Antibody Fv variants against a bacterial SnoaL-like domain-containing protein

Target, a bacterial SnoaL-like domain-containing protein: MHPFRSAVEARDAAAVEALLADDVVFVSPVAFPPYPGKAITAAILRGALRVFEDFRYVREIAGERDHALVFEATVGGKQVTGCDFLHLDEDGLIDEVMVMVRPLSGANALAEAMGAQFDQIRREAAAQA

Starting Fv, numbered sequentially along each chain: VH: QVQLVQSGAEVKKPGASVKVSCKASGYTFTRGYINWMRQAPGQGLEWMGWIYPRNGETTYADKFQGRVTFTLDTSISTAYMELSRLRSDDTAVYYCARSWRKIRSLEYWGQGTLVTVSS VL: DVVMTQSPLSLPVTLGQPASISCRSSQSLLDRKGYNYVHWYLQKPGQSPQLLIYLAEWRASGVPDRFSGSGSGTDFTLKISRVEAEDVGVYYCMQSLVTPYTFGQGTKLEIK

Binding was never measured; every structure and outcome described here came from a computational prediction.

Step 1. VH R54K was predicted to impair binding severely relative to the starting design. In CDR-H2, Arg54 had rested against target Glu90 and formed salt bridges with both Glu90 and Asp91, whereas the lysine variant could not be placed reliably on the target. Lysine kept the positive charge, so arginine's longer reach and broad guanidinium group probably mattered too.

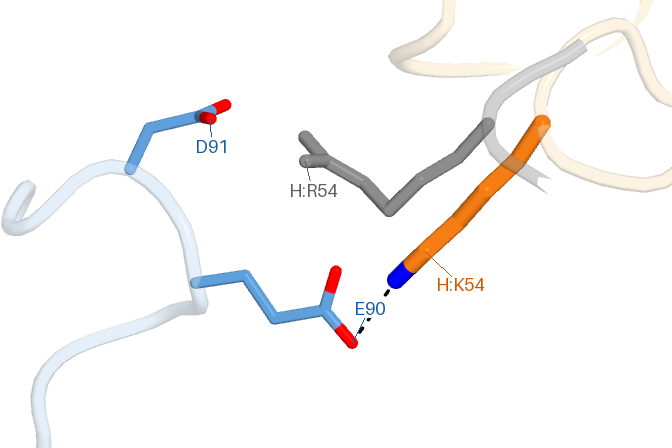
VH R54K, with the old side chain in gray, the new one in orange and target Glu90 and Asp91 in blue. In every panel, a dashed line is a polar contact in that particular model; the text counts only contacts that most of the models share.

Step 2. The pair VH R54E/VL R32S was expected to reduce affinity sharply. No dependable complex emerged. VL Arg32 had made no steady target contact, while glutamate at VH 54 put a negative charge where arginine had paired with two acids. Repulsion was a plausible cause, although this step did not separate the replacements.

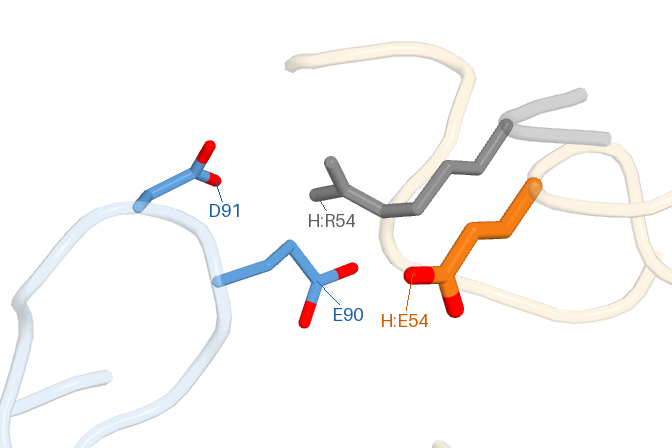
VH R54E beside target Glu90 and Asp91.

Step 3. Combining VH R54G/VL W58F was predicted to impair binding. Glycine removed the salt-bridging side chain, phenylalanine shrank a ring that had lain against target Tyr35, Pro36, Ile40 and Arg122, and the Fv's placement became uncertain. The contacts did not explain why this pair cost less than VH R54K.

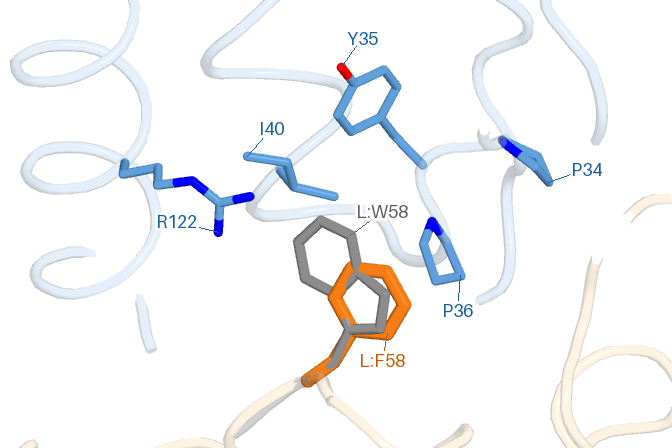
VL W58F laid onto the earlier design's pose, with target Pro34, Tyr35, Pro36, Ile40 and Arg122.

Step 4. On its own, VL W58F was expected to reduce affinity. This CDR-L2 replacement was enough to leave the binding geometry unresolved. Phenylalanine preserved aromatic character, which suggested that the patch around target Tyr35, Pro36 and Ile40 favored the wider surface of tryptophan.

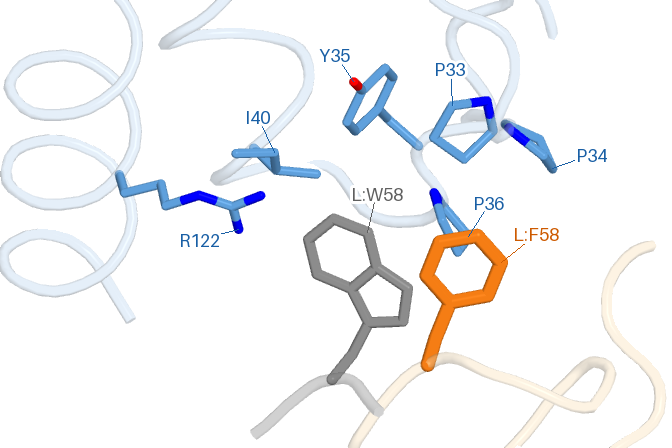
VL W58F among target Pro33, Pro34, Tyr35, Pro36, Ile40 and Arg122.

Step 5. VH R54E alone was predicted to impair binding greatly. The model again found no convincing arrangement, so the VL replacement in step 2 had not been needed for a large loss. A carboxylate facing target Glu90 and Asp91 would presumably exchange attraction for repulsion.

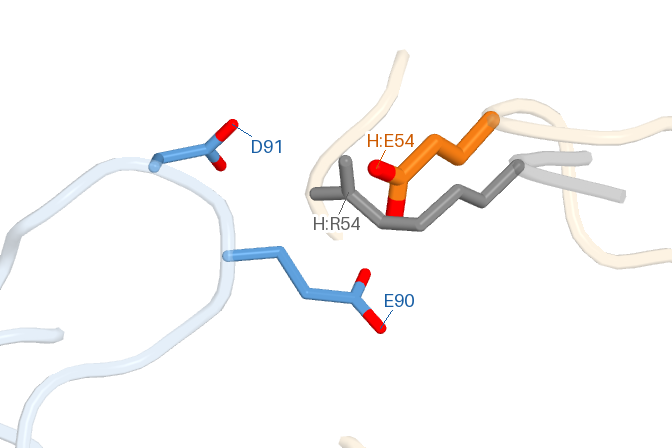
The single replacement VH R54E near target Glu90 and Asp91.

Step 6. With VL A60L, predicted affinity stayed about the same. Neither alanine nor leucine touched the target consistently. Elsewhere, VH Arg98 gained a salt bridge to target Asp22 and VL Ser61 a hydrogen bond to the backbone of target Ala125, while VL Tyr35 lost contact with target Val25. These shifts brought no clear benefit, and the replacement was not kept.

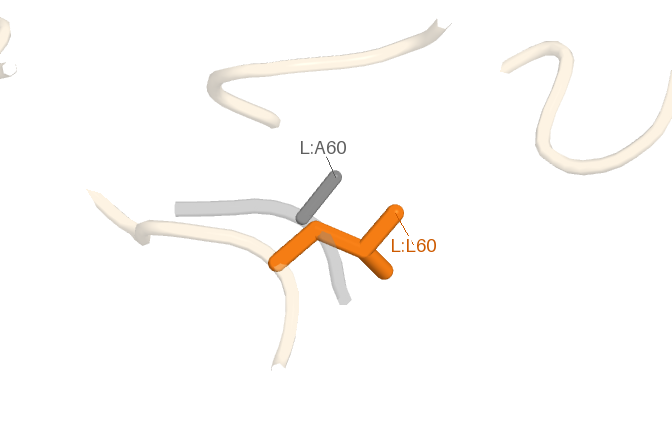
VL A60L, with no target residue close enough to be drawn.

Step 7. Together, VH R31N/VL Y54R were expected to reduce affinity. Arg31 in CDR-H1 had formed salt bridges with target Asp89 and Asp91, and VL Tyr54, a framework residue, had packed against target Pro36 and hydrogen-bonded to its backbone. The variant had no trustworthy pose. Losing either the charge or the ring could have been responsible.

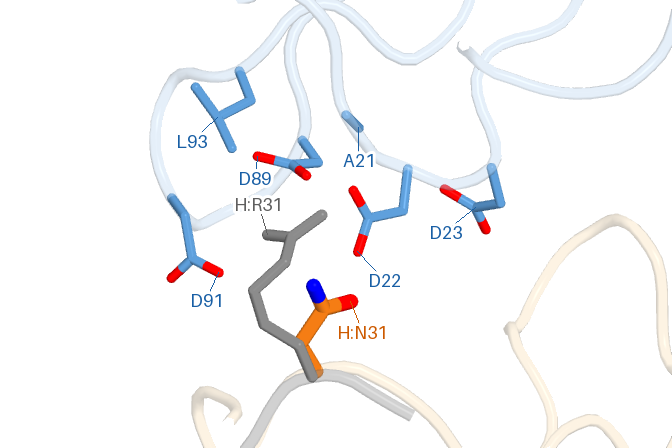
VH R31N with target Asp22, Asp23, Asp89, Asp91 and Leu93.

Step 8. For VH Y52F/VL Y35D, the prediction was severely impaired binding. VH Tyr52 had only grazed target Glu90, but VL Tyr35 had covered target Val25, Pro34 and Pro36. Burying aspartate against such nonpolar residues would be costly, making it the likelier cause, though the paired replacements and an unsettled pose left this open.

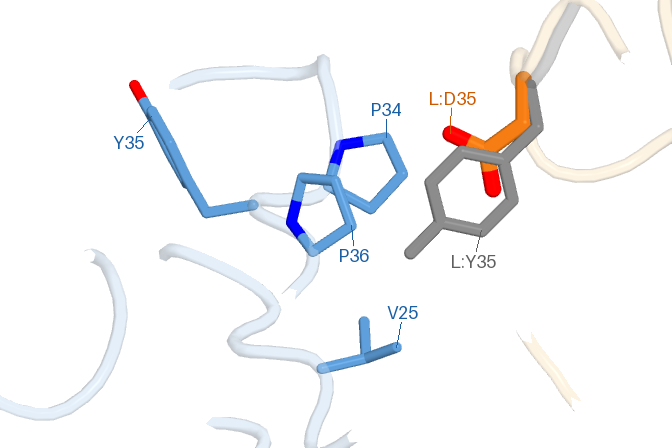
VL Y35D laid onto the earlier design's pose, with target Val25, Pro34, Tyr35 and Pro36.

Step 9. VH K102H was predicted to impair binding. In CDR-H3, Lys102 had engaged target Asp95 through packing, a salt bridge and a hydrogen bond to that residue's backbone. Histidine, shorter and mostly neutral, probably could not do the same, and the variant was not docked with confidence. The starting design remained the running best.

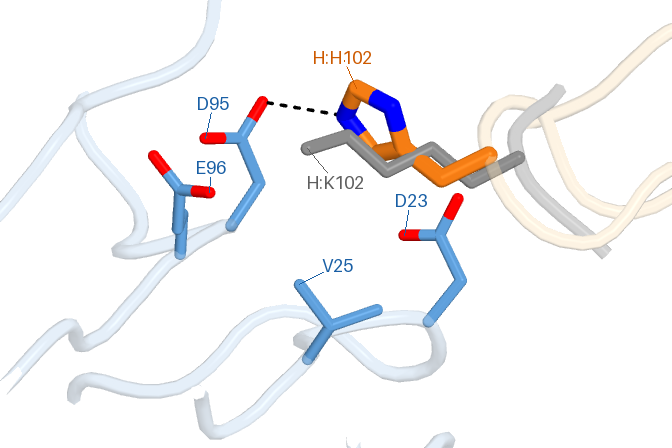
VH K102H near target Asp23, Val25, Asp95 and Glu96.

Step 10. VH R101K was expected to enhance affinity, and it became the running best. Arginine had merely brushed target Asp23 and Glu90, whereas lysine formed a salt bridge with Glu90, and VH Tyr52 gained a hydrogen bond to the same acid. Because the charge was unchanged, the gain probably came from fit. The same exchange had been costly at VH 54, so the choice between these basic residues depended on the site.

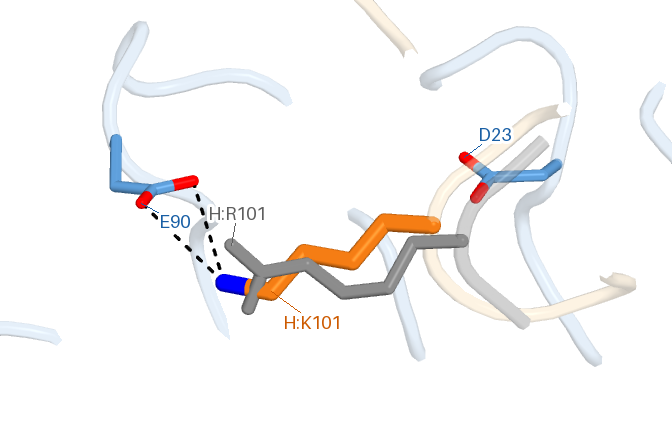
VH R101K with target Asp23 and Glu90.

Step 11. Against the new running best, VH R31Y/R54L was predicted to impair binding severely. VH Arg31 had paired with target Asp89 and Asp91, while VH Arg54 had paired with Asp91 and leaned on Glu90. Neither new residue could form a salt bridge, a likely reason why no credible complex was obtained.

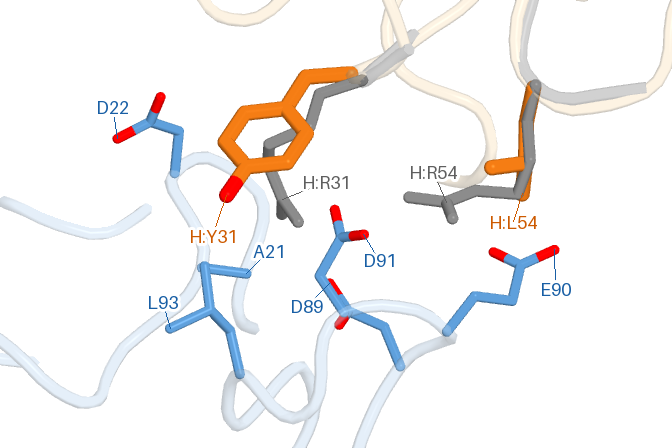
VH R31Y/R54L laid onto the earlier design's pose, near target Asp89, Glu90, Asp91 and Leu93.

Step 12. Reduced affinity was expected from VL G34E/Y35P, both in CDR-L1. VL Gly34 had scarcely reached target Phe32, and glutamate made similarly faint contact with target Pro34. Proline at VL 35 still met target Pro34 but lost Val25 and Pro36. Replacing glycine and introducing proline both restrict a backbone, so altered loop shape may have contributed.

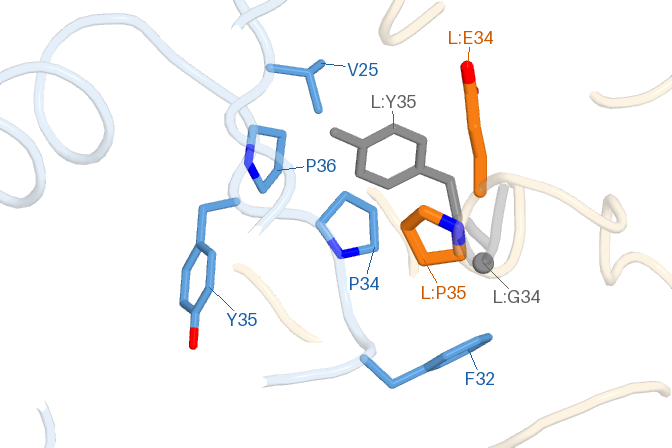
VL G34E/Y35P beside target Val25, Phe32, Pro34, Tyr35 and Pro36.

Step 13. VH K102S was predicted to impair binding. In the running best, this lysine had lain against target Asp23 and Asp95, with a backbone hydrogen bond to Asp23; with serine, the pose was uncertain. Taken with the histidine result, this suggested a preference for a long, positive side chain between these acids, even without a steady salt bridge.

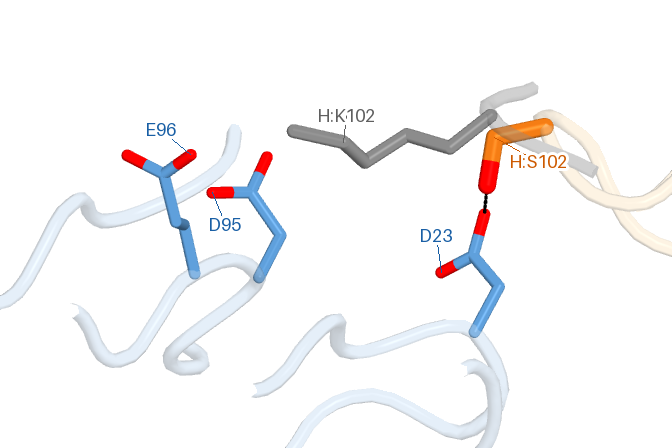
VH K102S near target Asp23, Asp95 and Glu96.

Step 14. By itself, VH R31Y was expected to reduce affinity greatly. Even with VH Arg54 present, the Fv found no reliable position. Tyrosine offered bulk and a hydroxyl but, like asparagine in step 7, no charge to complement target Asp89 and Asp91, which probably explained the loss.

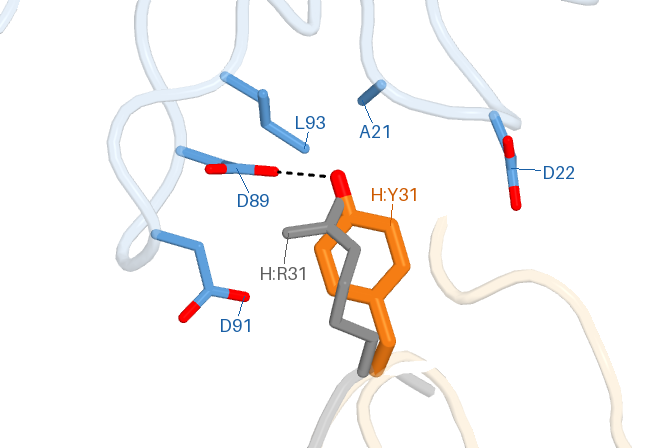
VH R31Y with target Ala21, Asp22, Asp89, Asp91 and Leu93.

Step 15. VH Y52W/VL S61R left predicted binding essentially unchanged and was not carried forward. Tryptophan gave up the hydrogen bond to target Glu90, while arginine rested on target Ala129 as serine had. VH Lys102 also stopped packing against target Asp23. Either the lost contacts were minor or the replacements offset each other.

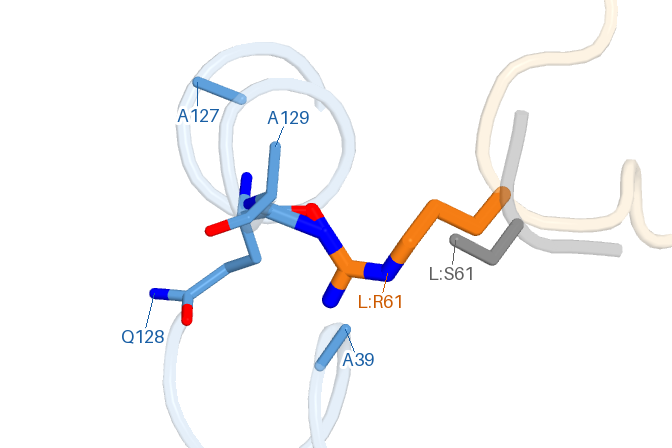
VL S61R near target Ala39, Ala127, Gln128 and Ala129.

Step 16. VL Y35L was predicted to improve binding and joined VH R101K in the running best. Tyrosine had contacted target Val25, Pro34 and Pro36, whereas leucine retained only Pro34, so the contacts alone did not explain the gain. Leucine may have fitted this nonpolar surface more comfortably, without aspartate's charge or proline's backbone constraint.

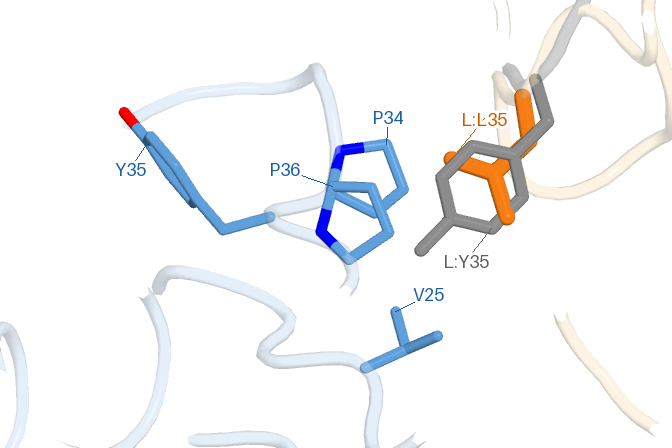
VL Y35L beside target Val25, Pro34, Tyr35 and Pro36.

Step 17. Enhanced affinity was expected from VH W100S/I103L, and both CDR-H3 replacements were kept. VH Trp100 had covered target Asp22 and Asp23, while serine touched only Asp23. Leucine met target Asp23 and Pro36 just as isoleucine had. A small polar residue may have suited the acidic surface, or leucine's branching may have fitted better, but neither was tested alone.

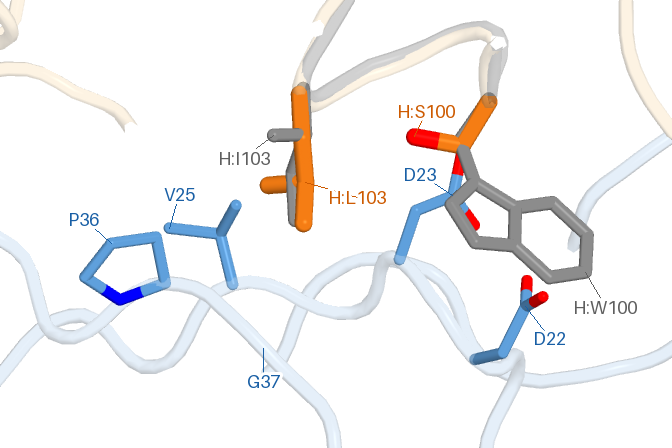
VH W100S/I103L with target Asp22, Asp23, Val25, Pro36 and Gly37.

The best design overall carried VH W100S/R101K/I103L and VL Y35L. Together these replacements were predicted to improve binding greatly over the start, and the interface was modelled with confidence.

Final Fv: VH: QVQLVQSGAEVKKPGASVKVSCKASGYTFTRGYINWMRQAPGQGLEWMGWIYPRNGETTYADKFQGRVTFTLDTSISTAYMELSRLRSDDTAVYYCARSSKKLRSLEYWGQGTLVTVSS VL: DVVMTQSPLSLPVTLGQPASISCRSSQSLLDRKGLNYVHWYLQKPGQSPQLLIYLAEWRASGVPDRFSGSGSGTDFTLKISRVEAEDVGVYYCMQSLVTPYTFGQGTKLEIK

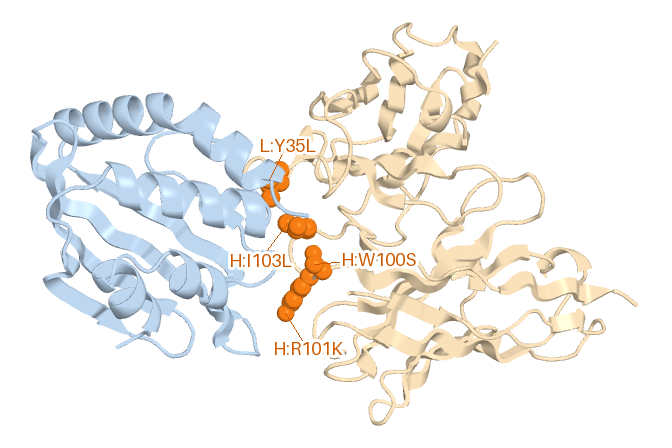
The whole final complex, with the target in pale blue, the Fv in pale orange and side chains that differ from the start as orange spheres.

The predictions favored positive side chains facing the target's acidic loops. In the final model, VH Arg31 paired with target Asp89 and Asp91, and VH Arg54 with target Glu90 and Asp91. VH Lys101 and Tyr52 also engaged Glu90. VH Arg98 paired with target Asp22, VH Lys102 lay against target Asp23 and Asp95, and VL Lys33 paired with target Glu96.

Around target Pro34, Pro36 and Ile40, the predictions favored aromatic and aliphatic packing, supplied by VL Leu35, Tyr54, Leu55 and Trp58. VH Leu103 joined this group, with the small VH Ser100 against target Asp23, although those two were supported only as a pair. The predictions argued against removing the charge at VH 31 or 102, replacing VH Arg54 even with lysine, and shrinking VL Trp58. Less directly, the paired replacements also disfavored aspartate or proline at VL 35.